# Covering a helical face of adenylate kinase with a small helical binder

The surface at stake is a broad patch of adenylate kinase, the enzyme that shuttles phosphate between adenine nucleotides. Greasy side chains on its helices lie beside a strongly charged rim, and a 64-residue helical minibinder was modelled across both. Each verdict on binding below is a prediction resting on a score for a modelled interface; the structures are computed too, and nothing was measured.

Target, adenylate kinase: MRIILLGPPGSGKGTQAKLLSKKYSIPHIAMGDILREEVAKKTPLGKKVNIYMSKGELVPDEIVIEVLKKRLQEADCVNGFILDGFPRTLNQAKALDNMLNELNLKIDAVIYIDVPDEEIMKRLSLRRTCKVCGRIYNLHYNPPKQDGKCDVCGGELIIRDDDKPEVIKNRLKVYNDQTKPLVNYYETHKLLIRINGVDPIDKVFQQIVKELSLKKKVN

Starting binder: QRASSNREFFLDIVRQFMEVQGVSGEDQAELLRFVRQMDYEDLDWFDIQQKLQQFRERLQRFRQ

Modelled complex:
């Protein structure tokens, strides 16, 4: 089973990716993680990525696709995978399709976790982060046991600069401007599954599993 | 854990970029403090690229 996850910041996409990875015994492939690993291991591809980034330049999609292609041929991907964080643009989606065709692979479903902007603003504005260990809380949905304190390490809980309302609004605008053509692309190809991301985590997960079983590719 | 790994990865890239641009000493320390305060949670590859551009814009304003 080969899945792409789409969703705005604060949609719970990462949580759903972990649950689906466990449910179907398929790897969660976060594009940033595999690029970081290539750079850290100083592989030939990692060196190329580092050259562009250390000059402050965008890494060409061709290099990103090569890193992804290498990763998808690893043994843990034989039964499928969950792509997270790529594609983010229509050109990237087309490049991904070409690469998958070279491997005789196809995407089975694109899960779009749909959350209204107002709900995202609400979620991210209530997000708190442990300054010490990085554990995440939400004052409404997953509050700490003691105000301002991490349940795990006792560290101070803070509001990050990127969670301020003006910053969140801009992050949503960028996401929405990029995502609309991408969602339309996958919808036209009859791959898109819209999921109401406002519901509780467990209900969202159950709905994703249900929709995947209806695609008749779920085993 | 992932956020911490992403932070250290991006800090290393930014440090290399600043060396190429001739930024050192107290200026480097101030810009690194700005980078440490960015959001590293739930990042995808595109978000890392945007952070690099955000840093370039900050560097330009810092030197003006």
């Amino acid at each position: 089973m080969r899945i792409i996850l789409l969703g705005p910041p604060g949609s719970g996409k990462g949580t759903q990716a972990k649950l689906l990875s466990k449910k179907y015994s398929i790897p969660h492939i976060a594009m940033g993680d595999i690029l970081r690993e290539e750079v850290a291991k100083k592989t030939p591809l990692g060196k190329k990525v580092n050259i562009y980034m250390s000059k402050g330049e965008l890494v060409p999609d061709e290099i990103v696709i090569e890193v992804l292609k290498k990763r998808l041929q690893e043994a843990d991907c034989v039964n499928g995978f969950i792509l997270d964080g790529f594609p983010r643009t229509l050109n990237q989606a087309k490049a991904l399709d070409n690469m998958l065709n070279e491997l005789n692979l196809k995407i089975d479903a694109v899960i779009y976790i749909d959350v209204p902007d107002e709900e995202i603003m609400k979620r991210l504005s209530l997000r708190r982060t442990c300054k010490v260990c990085g554990r995440i809380y939400n004052l409404h949905y997953n509050p700490p046991k003691q105000d301002g304190k991490c349940d795990v390490c006792g560290g101070e809980l803070i509001i990050r600069d990127d969670d301020k309302p003006e910053v969140i609004k801009n992050r949503l605008k960028v996401y929405n401007d990029q995502t609309k053509p991408l969602v339309n692309y996958y919808e036209t190809h009859k791959l898109l599954i819209r999921i109401n991301g406002v519901d509780p985590i467990d209900k969202v997960f159950q709905q994703i599993v249900k929709e995947l079983s209806l695609k008749k590719k779920v085993n | 854990q992932r956020a911490s790994s992403n932070r250290e990865f991006f800090l290393d890239i930014v440090r290399q970029f600043m060396e190429v641009q001739g930024v050192s000493g107290e200026d480097q320390a101030e810009l690194l403090r700005f980078v440490r305060q960015m959001d590293y949670e739930d990042l995808d590859w595109f978000d890392i690229q945007q952070k690099l551009q955000q840093f370039r814009e900050r560097l330009q304003r810092f030197r003006q």

On the target, M31, L35, V39, M53, L58, V59 and V64 supply most of the hydrophobic surface. R88, R127, R160 and R171 bring positive charge, while D33, D162 and D163 bring negative charge. The binder's first helix ran along R36, M53 and the S54–G56 stretch. Its third helix placed W45 among M31, L35, V59 and V64, and the loop before that helix, including D39 and D44, faced the charged rim.

## F46V

The first mutation, F46V, shortened a third-helix side chain, and the mutant ranked worse in the prediction. In the starting design, F46 lay against the target's R88 and Q178. V46 still touched R88 but lost Q178. The likely reason is size: valine is smaller than phenylalanine and covers less surface. The starting design remained the current lead.

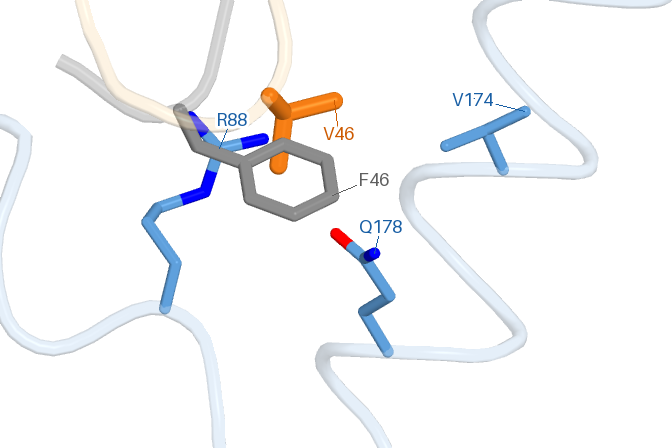
Close-up of F46V, with the old side chain gray, the new one orange and the target's R88, V174 and Q178 blue. Throughout, dashed lines are the polar contacts of just the one model drawn; only those that persist from model to model count as bonds in the text.

## Q49L and L52R

Two third-helix mutations came together here, Q49L and L52R, and the double mutant fell far behind the current lead in the prediction. Before the change, Q49 sat against the target's L58 and L52 against G56. Afterwards the model could not place the binder reliably, so no new contacts can be read. Arginine's charge may suit L52's nonpolar setting badly, but the pair was never separated. The lead did not change.

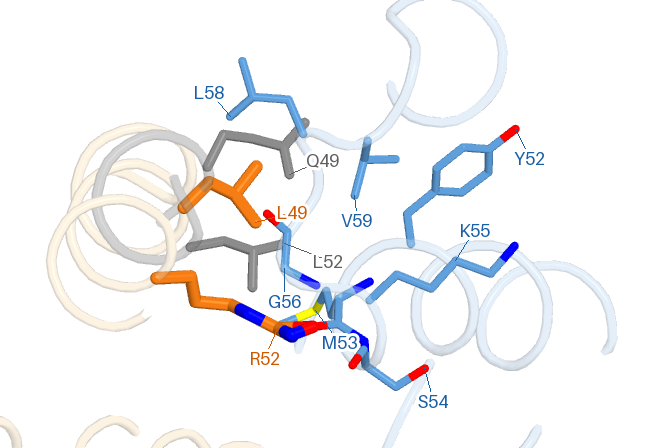
Close-up of Q49L and L52R, with target residues including M53, G56, L58 and V59 drawn.

## D44F

In the loop before the third helix, D44F replaced an acid with a large aromatic, and the mutant ranked worse. D44 had formed a salt bridge with the target's R88 and rested on G85; F44 found no steady partner. The whole pose shifted, and D39 lost its salt bridge with R171 even as D42 gained one with R127. Phenylalanine has no charge to offer an arginine, which probably accounts for part of the loss. D44 stayed.

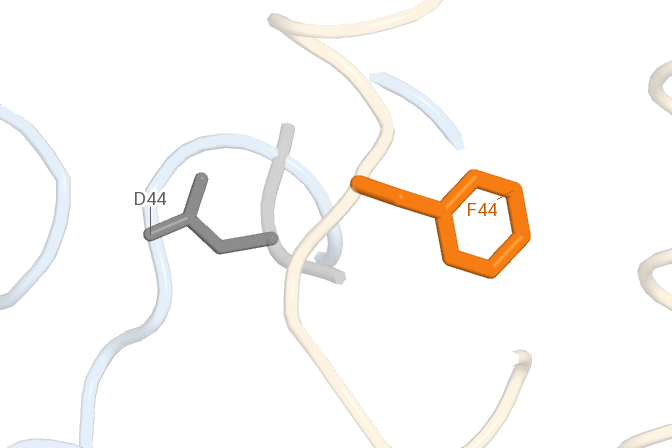
Close-up of D44F, with the old binder laid onto the new pose and no target residue close enough to be drawn.

## D39N

Also in that loop, D39N swapped an acid for its neutral amide. This mutant came out ahead in the prediction and became the current lead. D39 had made salt bridges with the target's R127, R160 and R171, yet it also sat close to D163, a like charge. N39 gave up the salt bridges, kept contact with R127 and R160, and hydrogen-bonded to D163. Relief from repulsion between acids is a plausible explanation. Elsewhere, the binder's D42 formed a salt bridge with R127, and W45 reached G32.

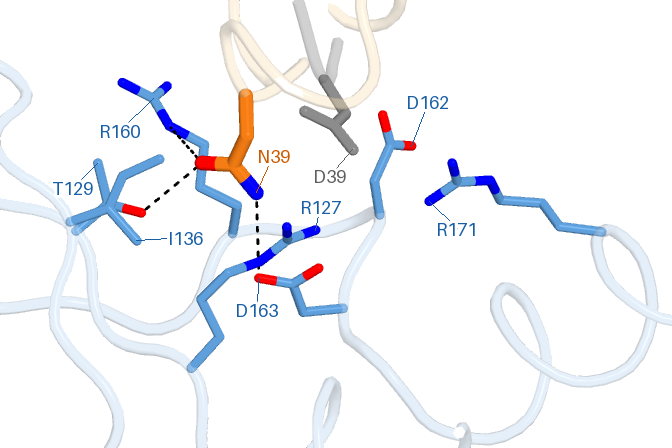
Close-up of D39N, with target residues including R127, R160, D162, D163 and R171 drawn.

## V20L

At the end of the first helix, V20L lengthened a nonpolar side chain, and the prediction barely moved: the mutant ranked level with the current lead. Both V20 and L20 lay against the target's K55. Exchanging one aliphatic side chain for another apparently offered this spot nothing new. The mutation was not carried forward.

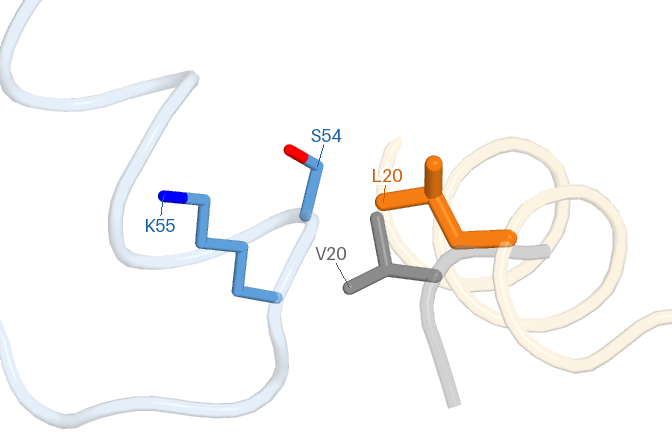
Close-up of V20L, with the target's S54 and K55 drawn.

## D44N

D44N kept roughly the size of the aspartate but removed its charge, and the mutant ranked worse than the current lead. The salt bridge with the target's R88 disappeared, leaving N44 with only a marginal contact there. The binder's R56 gained a hydrogen bond to the backbone of K55, while Q16 lost its contact with S54. As with D44F, the missing negative charge opposite R88 is the likely cause. D44 was retained.

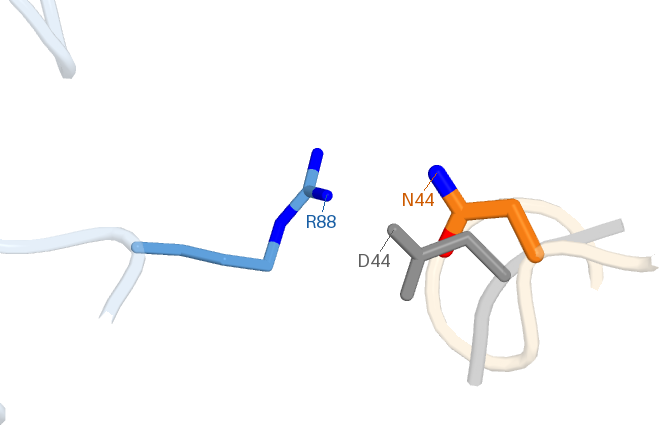
Close-up of D44N, with the target's R88 drawn.

## F17Y

Midway along the first helix, F17Y added a hydroxyl to an aromatic ring. The mutant moved ahead in the prediction and became the current lead. F17 and Y17 touched the same target residues, S54, K55 and G56, so the local contacts do not explain the gain. Changes appeared farther away: the binder's F46 now met V174 and Q178, and Q53 hydrogen-bonded to the backbone of G56. Tyrosine's added polarity may suit this partly polar stretch, but that remains a guess.

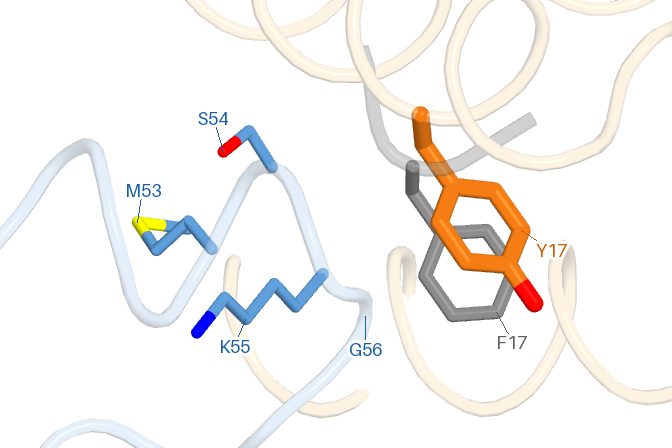
Close-up of F17Y, with the target's M53, S54, K55 and G56 drawn.

## N39F

N39F returned to the loop position changed earlier, this time with a bulky aromatic, and the mutant ranked far worse. In the current lead, N39 hydrogen-bonded to the target's D163 and, through its own backbone, to D162. With F39 the model gave no dependable placement, so the new contacts are unknown. A nonpolar ring cannot replace asparagine's polar side chain among these charged residues, which probably contributed. N39 stayed in the lead.

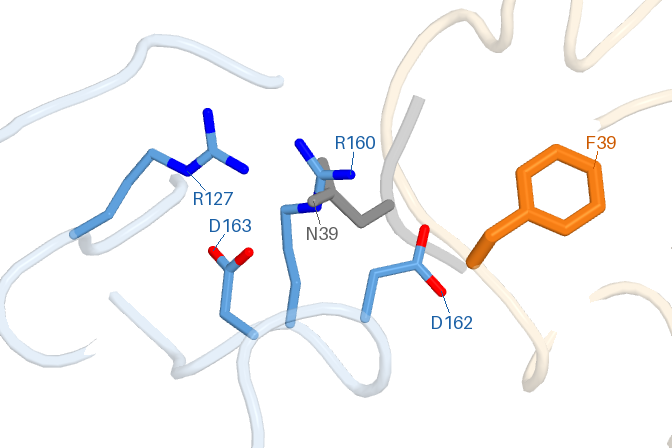
Close-up of N39F, with the target's R127, R160, D162 and D163 drawn.

## N6S and F46R

N6S on the first helix was paired with F46R on the third, and the double mutant dropped far behind in the prediction. N6 had hydrogen-bonded to the target's R36, while F46 had rested on R88, V174 and Q178. The pose was too uncertain to show what replaced those contacts. R46 would bring positive charge towards R88, a plausible source of repulsion, but the contribution of N6S cannot be separated. Neither mutation was kept.

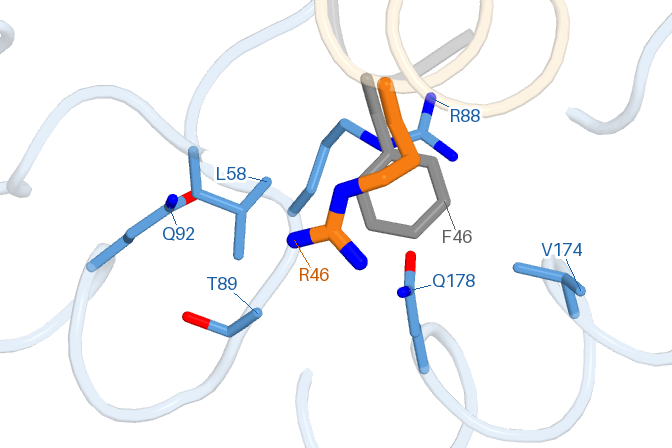
Close-up of F46R, with target residues including R88, V174 and Q178 drawn.

## Q16E and L52F

Q16E gave the first helix a negative charge, and L52F enlarged a nonpolar side chain on the third. Together they ranked far worse than the current lead. Q16 had hydrogen-bonded to the target's N50 and touched S54; L52 had lain against M53 and G56. No trustworthy pose emerged for the double mutant. Phenylalanine's extra bulk may have been hard to fit, though the result cannot be assigned to either mutation. The lead was unchanged.

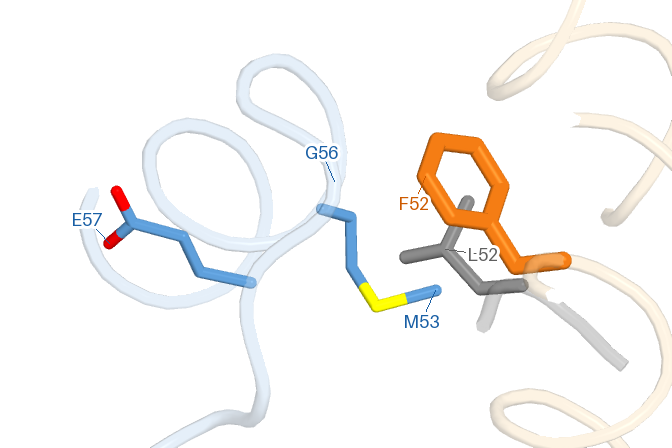
Close-up of L52F, with the target's M53, G56 and E57 drawn.

## S5A and V20Y

Two first-helix mutations, S5A and V20Y, were made together. The double mutant ranked better and became the current lead. A5 kept the contact with the target's R36 that S5 had made. V20 had been only marginally near S54, whereas Y20 lay against K55. The larger aromatic surface of tyrosine may have helped, but S5A was never tested alone, so the credit remains unassigned.

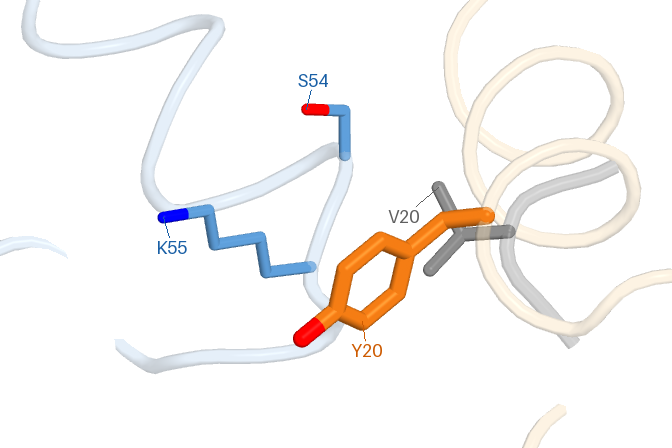
Close-up of V20Y, with the target's S54 and K55 drawn.

## R61E

Near the end of the third helix, R61E reversed a charge, and the prediction placed the mutant about even with the current lead. Neither R61 nor E61 had a steady contact with the target, which fits the lack of effect. R61 remained in the lead.

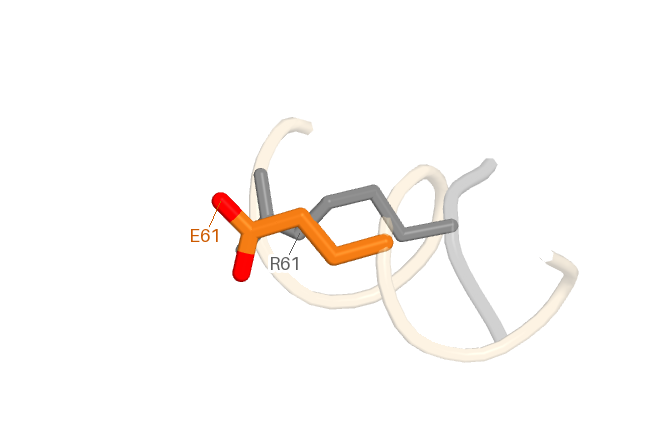
Close-up of R61E, with no target residue close enough to be drawn.

## W45L

W45L replaced the large aromatic at the start of the third helix with a smaller aliphatic side chain, and the mutant came out behind. W45 had covered the target's M31, G32, L35, M53 and V59; L45 reached only L35 and V64. The binder's R2 also lost its contact with D33, and Q49 its hydrogen bond to the backbone of V59. Leucine's smaller surface is the likely reason. W45 was kept.

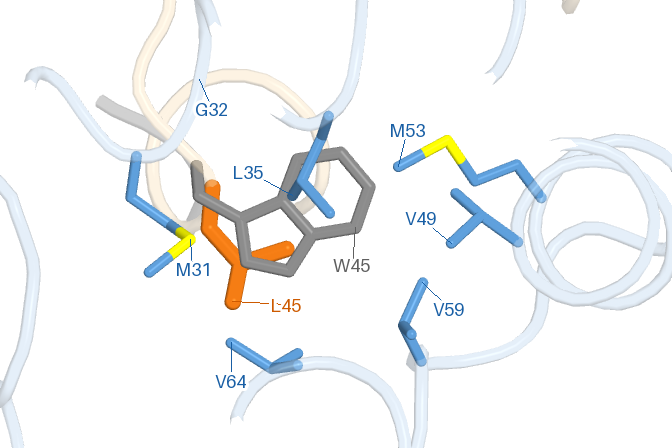
Close-up of W45L, with target residues including M31, G32, L35, M53, V59 and V64 drawn.

## Q37N

On the short second helix, Q37N trimmed a polar side chain, with no real change in predicted rank. Q37 and N37 were both only marginally near the target's R160, so little was at stake in the contacts. The current lead kept Q37.

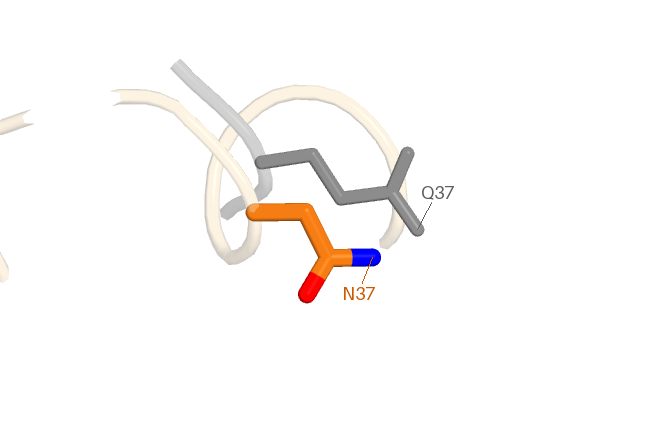
Close-up of Q37N, with no target residue close enough to be drawn.

## M38H and L43M

Two loop mutations, M38H and L43M, were combined, and the double mutant ranked far worse. M38 had made a backbone hydrogen bond to the target's R160; H38 had only marginal contact with R160 and D162. M43 gained contact with G32, but the binder's N39 lost its hydrogen bond to D163, F9 lost M53 and E41 lost I136. Those losses fit the poorer rank, though they do not show which mutation caused them. Neither was carried forward.

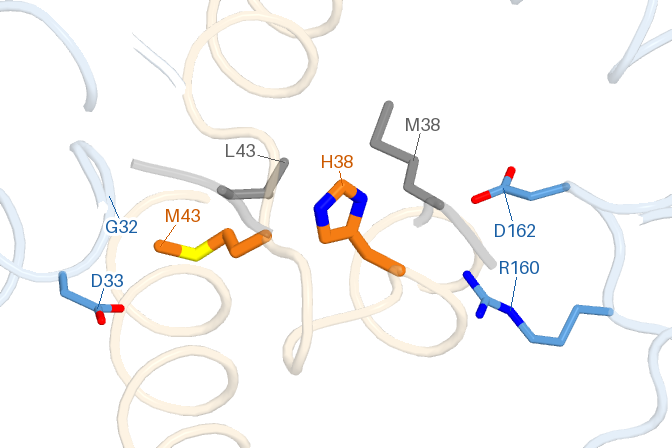
Close-up of M38H and L43M, with the old binder laid onto the new pose and the target's G32, D33, R160 and D162 drawn.

## The final design

The best design overall was therefore the lead carrying D39N, F17Y, S5A and V20Y. It ranked far better than the starting design, with a confidently predicted interface.

Final binder: QRASANREFFLDIVRQYMEYQGVSGEDQAELLRFVRQMNYEDLDWFDIQQKLQQFRERLQRFRQ

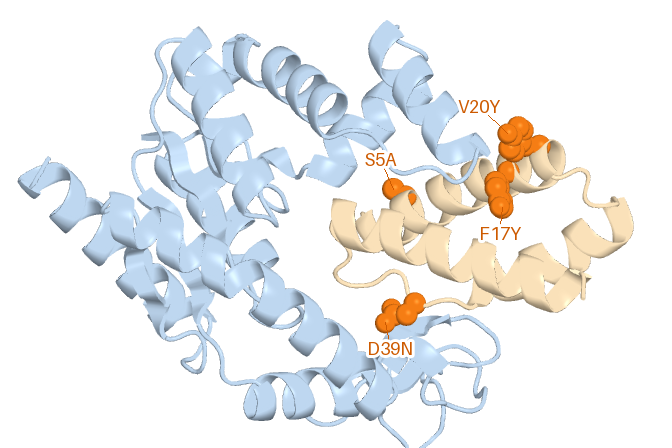
The whole final complex, with the target pale blue, the binder pale orange and the side chains that differ from the start shown as orange spheres.

## What this target wants from a binder

The predictions favor a large aromatic at position 45, where tryptophan spreads over the target's M31, G32, L35, M53 and V59. They also favor phenylalanine at 46, beside R88, V174 and Q178: valine ranked worse, and arginine appeared only in a failed pair.

At the charged rim, position 44 favors an acid opposite R88, since neither a neutral amide nor an aromatic ring did as well. Position 39 favors a small, neutral, polar side chain near D162 and D163. Asparagine ranked above aspartate there, and phenylalanine far below. The lesson is to place negative charge where an arginine can answer it, and to be wary where target acids crowd in.

Along S54–G56, tyrosine at 17 is favored over phenylalanine, although the contacts do not say why. Tyrosine at 20 is promising beside K55, but it arrived with S5A; leucine there made no clear difference.

Some cautions rest on paired mutations and stay tentative: changing L52 to arginine or phenylalanine, Q49 to leucine, Q16 to glutamate, N6 to serine, or the loop residues M38 and L43. Positions 37 and 61, with little or no contact, appear tolerant of the changes tried.